# Reading a minibinder interface with a transglycosylase SLT domain-containing protein

The target, a transglycosylase SLT domain-containing protein from Streptomycetaceae: MERTSKPSYPDNLNGWVAEAVDVMRTRGIPGSAAAIHVAIEHESGGDPDATNYDDLNARAKNNSRGLMQVVPTTFRAYHVPGTSWDITDPVANICAACAYAADTYGSIDNVVATRCGGKCWKGY

The starting minibinder, 87 residues long: NSSYGGFKSDEELIEYVRGMSEEELERVLEDVKRYLREAGSPNALELAEILEHITSPEQAAQLLNFLKEYEPDWFEELKKAIVEALQ

The predicted pose of the binder on its target:
């Protein structure tokens, strides 16, 4: 018996987050849409093309990129199979960030919790 | 300058890979993975594992573009393996 059909996702921030969460569930990566939205707002303001040119990562050609401001070395190390290898791809960027957060902090939700639910953001 | 194995530029190599059929890509990647595992460096072994999840020419080209931009030593190692596999 077919269990599910693949959902379609709007091509916007809500749709990108929903698709990423579904990919994460398939891969066993923890993270809620709510926590992801909080992190995205602080990291990029919802701009999938965001690039940070002003940190030590920029000097090493390792600029933070995309919705969750993932550095390329992290993107390579935590790339989620089945997602794009374009670091600015919204779904690939979110998934890699959340996989990194799972390994480093237990989950992206834990990152948000330790930033006062978003009220005392200091990156991650 | 000339690339390894006769490509005139890295862009030419990447577009050649993007233009492969899925069947040709599958055959080439099997040889590339074998080459990388025989080379045995930490980067080569990790590249071989990444390639286990590459199933389309577009995805392969995206990986090459990513490595060229952000991980040039990895790019050179993958490029060398691809050129060897195409001989």
């Amino acid at each position: 018996m077919e269990r599910t059909s693949k959902p379609s996702y709007p091509d916007n921030l809500n749709g990108w987050v929903a698709e990423a969460v579904d990919v994460m569930r398939t891969r066993g990566i923890p993270g809620s849409a709510a926590a992801i939205h909080v992190a995205i707002e602080h990291e990029s303001g919802g701009d999938p093309d965001a690039t940070n040119y002003d940190d030590l990562n920029a000097r090493a050609k390792n600029n933070s990129r995309g919705l969750m401001q993932v550095v390329p070395t992290t993107f390579r190390a935590y790339h989620v199979p089945g997602t794009s290898w374009d670091i600015t791809d919204p779904v690939a960027n979110i998934c890699a960030a959340c996989a990194y957060a799972a390994d480093t902090y237990g989950s992206i939700d834990n990152v948000v919790a330790t930033r006062c639910g978003g009220k005392c953001w200091k990156g991650y | 300058n000339s690339s390894y194995g006769g490509f005139k530029s890295d862009e030419e190599l990447i577009e050649y890979v993007r233009g492969m059929s899925e069947e040709e890509l599958e055959r080439v990647l099997e040889d590339v993975k074998r080459y990388l595992r025989e080379a045995g460096s930490p980067n080569a072994l990790e590249l071989a594992e990444i390639l286990e999840h590459i199933t389309s020419p577009e995805q392969a080209a995206q990986l090459l573009n990513f490595l060229k931009e952000y991980e040039p030593d990895w790019f050179e190692e993958l490029k060398k393996a691809i050129v060897e596999a195409l001989q």

The target site combines a helix, carrying P72, T73, F75 and R76, with loop residues that include R65 and the stretch from P81 to I87. Binder F66 sits between helix and loop. Binder I50, Q62 and L63 gather around target W85, while binder E46, E71 and W74 meet target R76.

All structures here are computed, so every effect on binding is a prediction rather than a measurement. Each mutant is made from, and compared with, the baseline: the best design so far.

## The central patch and the binder's N-terminus

Does the H53N/F66I mutant represent an improvement in binding to the target?

Prediction: No, a large regression. In the baseline, binder H53 in helix 3 rests against target P81, and binder F66 in helix 4 touches target P72, F75, R76, W85 and I87. The mutant cannot be placed reliably on the target. Removing both rings plausibly weakens the packing, though their separate contributions are unknown.

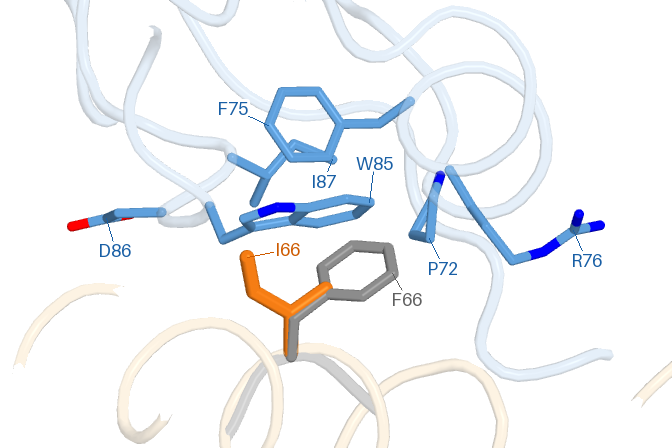
F66I, overlaid on the baseline pose near target P72, F75, R76, W85 and I87, with the old side chain gray, the new one orange and target residues blue. These views use one predicted model apiece and draw its polar contacts as dashes; some don't hold up in repeat predictions, and the text doesn't count them.

Verdict on S2N?

Prediction: Detrimental. Binder position 2 lies in the N-terminal loop, where neither serine nor asparagine keeps a lasting contact with the target. The contacts do not explain this loss.

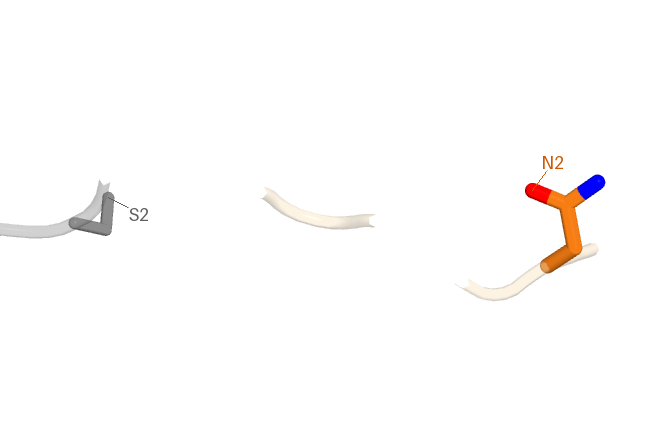
S2N, with the old binder overlaid on the new pose and no target residue near enough to draw.

## Around target R76

Does E71F improve complementarity at the interface?

Prediction: No, binding worsens sharply on this baseline. Binder E71, in a loop, lies against target R76 and forms a salt bridge with it. Phenylalanine replaces that charge with a nonpolar ring, but the mutant has no dependable modelled position, so the cause of the drop remains open.

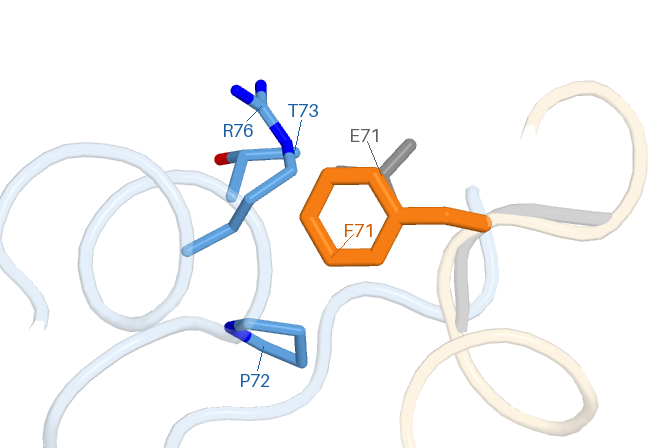
E71F, overlaid on the baseline pose beside target P72, T73 and R76.

Is E71R/W74Q a neutral change as far as binding goes?

Prediction: No, it is strongly detrimental. Binder E71 and W74, the latter in helix 5, both touch target R76 in the baseline; the mutant yields no convincing complex. A positive charge beside the target arginine may repel it, and glutamine offers less surface than tryptophan. Either substitution, or both, could be responsible.

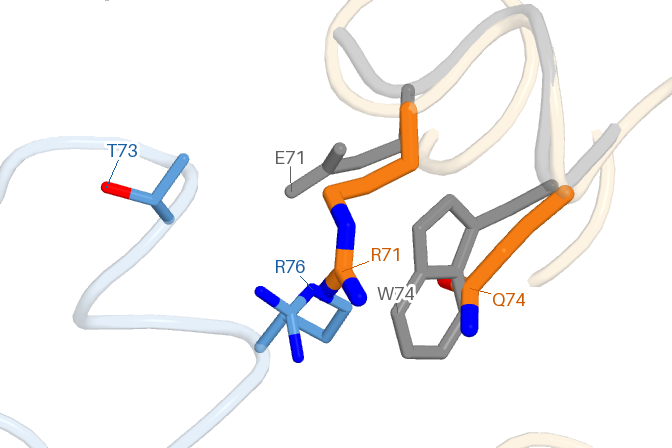
E71R/W74Q, overlaid on the baseline pose beside target T73 and R76.

## Along binder helix 4

Does L63I cost us anything in binding?

Prediction: Yes, a great deal. Binder L63 leans on target W85, and with isoleucine the binder's placement becomes uncertain. The two side chains are equal in size and both hydrophobic, but isoleucine branches nearer the backbone, which suggests that shape matters here.

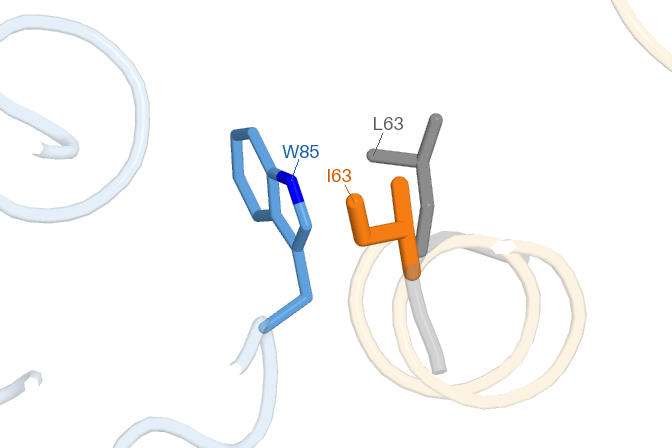
L63I, overlaid on the baseline pose next to target W85.

Does the F66L mutant bind the target better?

Prediction: No, a large regression. The ring of binder F66 reaches from target P72, F75 and R76 across to W85 and I87, whereas the leucine mutant finds no trustworthy fit. This substitution isolates position 66, and it suggests that a smaller aliphatic side chain cannot replace the broad, flat ring.

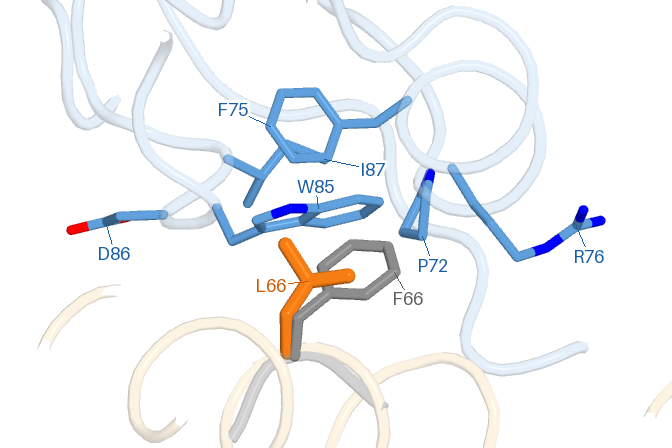
F66L, overlaid on the baseline pose among target P72, F75, R76, W85 and I87.

Verdict on Y70N?

Prediction: Strongly detrimental. Binder Y70 hydrogen-bonds to target R65 and lies against target P72. The mutant's contacts cannot be read with confidence. Asparagine can form hydrogen bonds too, but it is probably too short to do both jobs.

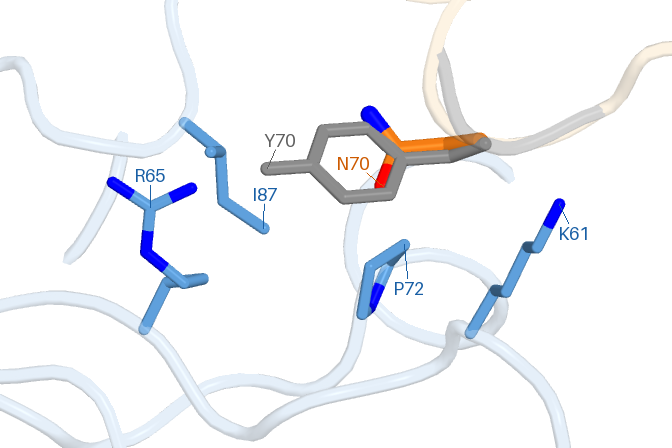
Y70N, overlaid on the baseline pose near target K61, R65, P72 and I87.

Does L63Y improve the fit at the interface?

Prediction: No, binding worsens greatly. Tyrosine at binder position 63 still touches target W85, as leucine does. Keeping a contact is evidently not enough, and the larger, polar-tipped ring may sit awkwardly in a space that suits leucine.

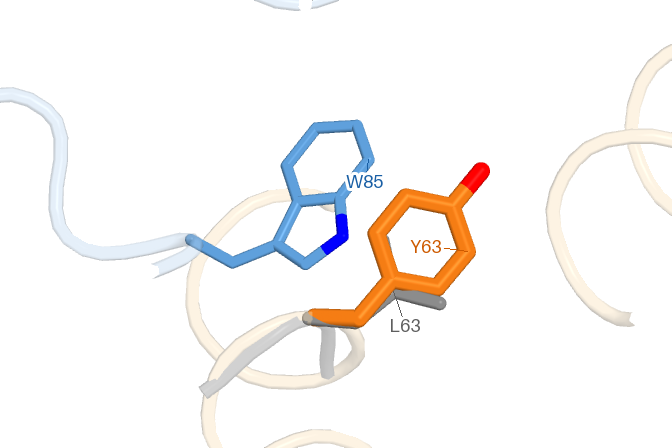
L63Y beside target W85.

Is L63F/Y70N neutral for binding?

Prediction: No, it is detrimental. Binder F63 keeps the contact with target W85, and binder N70 still meets target P72 but lacks the hydrogen bond to target R65. Elsewhere, binder F66 loses target I87, while binder Q59 gains a hydrogen bond to the backbone of target T83. The setback is smaller than with Y70N alone, hinting that L63F partly compensates in this setting.

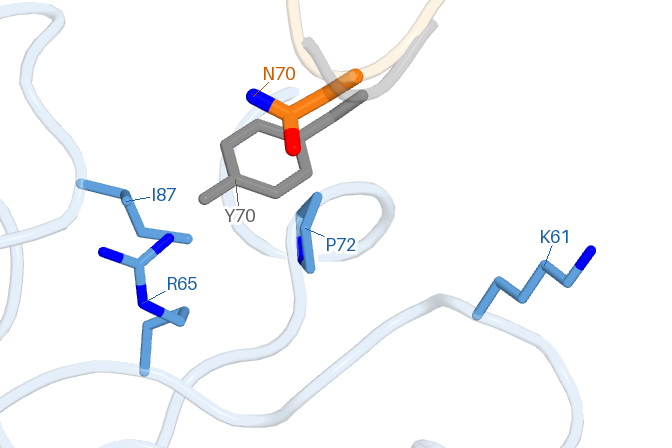
The Y70N substitution with target K61, R65, P72 and I87.

Does N1S/Q59E cost us anything in binding?

Prediction: No, it gains binding, and both substitutions enter the baseline. Binder position 1 has no persistent target contact before or after. Position 59, in helix 4, only grazes target G82, T83 and W85 as either glutamine or glutamate. The added negative charge might help, but the contacts do not explain the gain, and neither substitution can be credited alone.

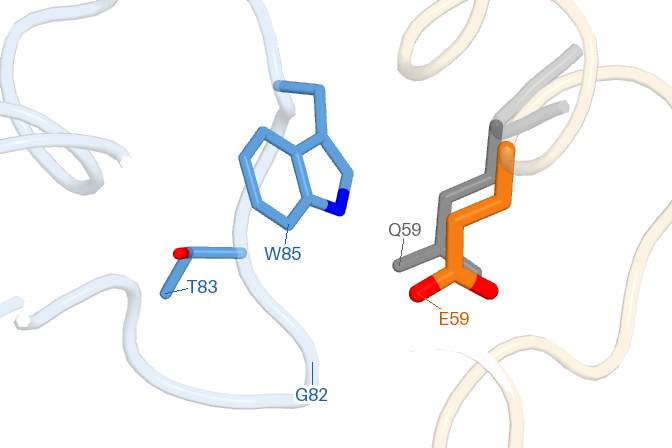
The Q59E substitution near target G82, T83 and W85.

## The surroundings of target R76 and W85

Does the W74M mutant represent an improvement?

Prediction: No, binding is about the same, and the baseline keeps W74. Methionine lies against target R76 just as tryptophan does. A long, flexible nonpolar side chain seems able to supply enough surface at this binder position.

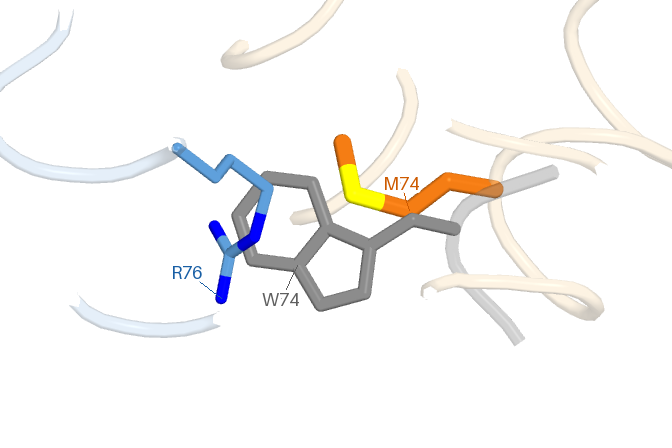
W74M beside target R76.

Verdict on I50Q/L63F?

Prediction: Detrimental. Binder I50, in helix 3, touches target W85; glutamine instead hydrogen-bonds to the backbone of target R76. Binder position 63 stays against target W85. The new hydrogen bond may not repay the lost nonpolar cover on the tryptophan, although L63F could share the blame.

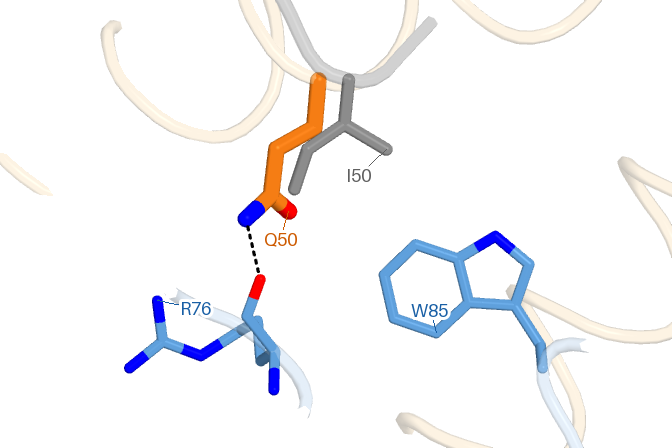
The I50Q substitution with target R76 and W85.

Does L63D improve complementarity with the target?

Prediction: No, binding worsens severely. The leucine that meets target W85 gives way to a short, charged side chain, and no reliable complex emerges. Burying aspartate against an aromatic ring is probably costly. Together with the isoleucine and tyrosine mutants, this suggests a need for both leucine's shape and its hydrophobicity.

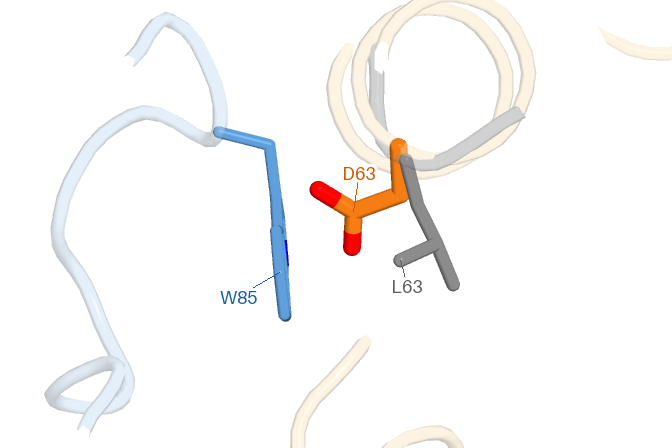
L63D, overlaid on the baseline pose next to target W85.

## Target P72 and the binder's C-terminal region

Is E71F, made on the baseline carrying N1S/Q59E, a neutral change?

Prediction: No, it is beneficial, and F71 joins the baseline. Binder position 71 gives up its salt bridge but stays against target R76 and now also reaches target P72 and T73. Broader packing plausibly outweighs the lost charge pair, especially as binder E46 still forms a salt bridge with target R76.

The same substitution fares very badly on the starting design. Only N1S/Q59E separates the two backgrounds, and the contacts do not reveal why that reverses the result.

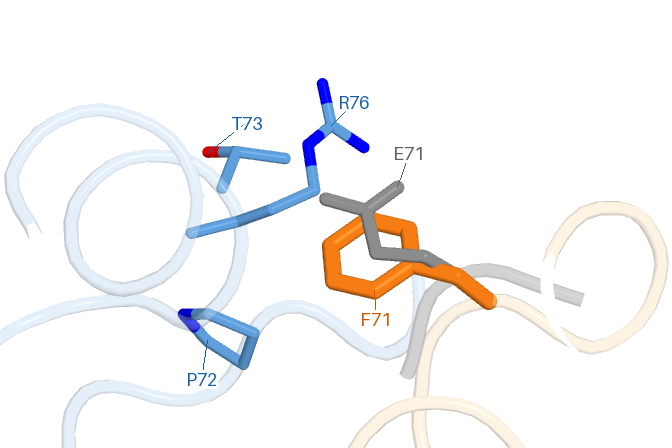
E71F with target P72, T73 and R76.

Does V83A cost us any binding?

Prediction: No apparent cost; binding roughly holds, and the baseline keeps V83. Neither valine nor alanine at this position in binder helix 5 engages the target consistently, which fits the lack of effect.

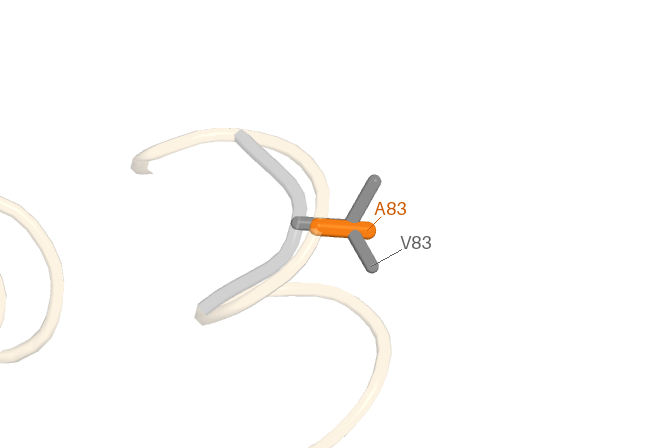
V83A, with no target residue near enough to draw.

Does the Y70L mutant improve binding to the target?

Prediction: No, a regression, so Y70 stays. Leucine preserves the contact with target P72 but cannot hydrogen-bond to target R65. Binder Q62 also loses its hydrogen bond to target S84, and binder F66 its contact with target P72. As with asparagine, the likely lesson is that tyrosine's ring and hydroxyl work together.

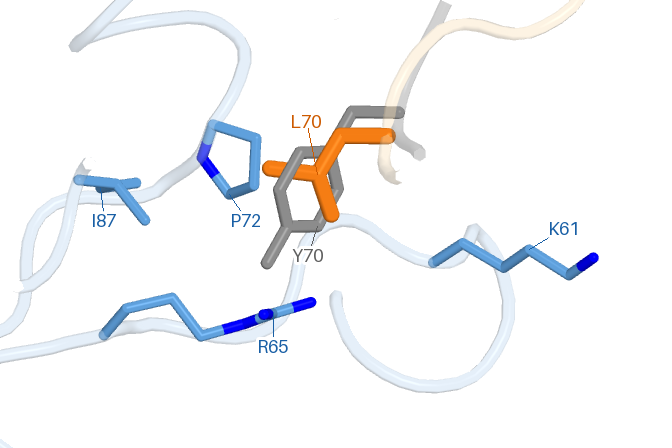
Y70L near target K61, R65, P72 and I87.

## The whole interface

The best design carries N1S/Q59E/E71F. It is predicted to bind far better than the starting design, with a confidently modelled interface.

Its sequence: SSSYGGFKSDEELIEYVRGMSEEELERVLEDVKRYLREAGSPNALELAEILEHITSPEEAAQLLNFLKEYFPDWFEELKKAIVEALQ

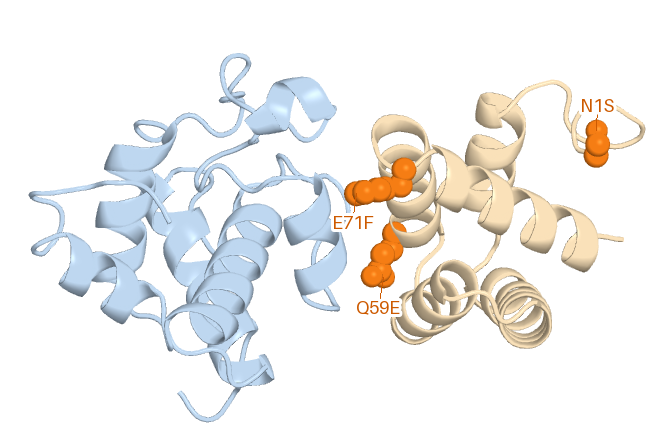
The final complex, with the target pale blue, the binder pale orange and the side chains of N1S/Q59E/E71F as orange spheres.

What does this target want from a binder? The predictions favor well-fitted nonpolar surface across target P72 and W85. On the binder, that means an aromatic F66 at the centre, leucine at 63 and probably a hydrophobic residue at 50, with tyrosine at 70 to touch target P72 while reaching target R65.

Around target R76, they favor phenylalanine at binder position 71, though only alongside N1S/Q59E, and accept tryptophan or methionine at 74. The best model also retains binder E46's salt bridge to target R76, binder Q62's hydrogen bonds to target S84 and the W85 backbone, and binder H53's contact with target P81, although none of these residues is tested alone.

The predictions argue against smaller aliphatic residues at binder position 66; charge, altered branching or tyrosine's bulk at 63; shorter side chains at 70; and arginine at 71 paired with glutamine at 74.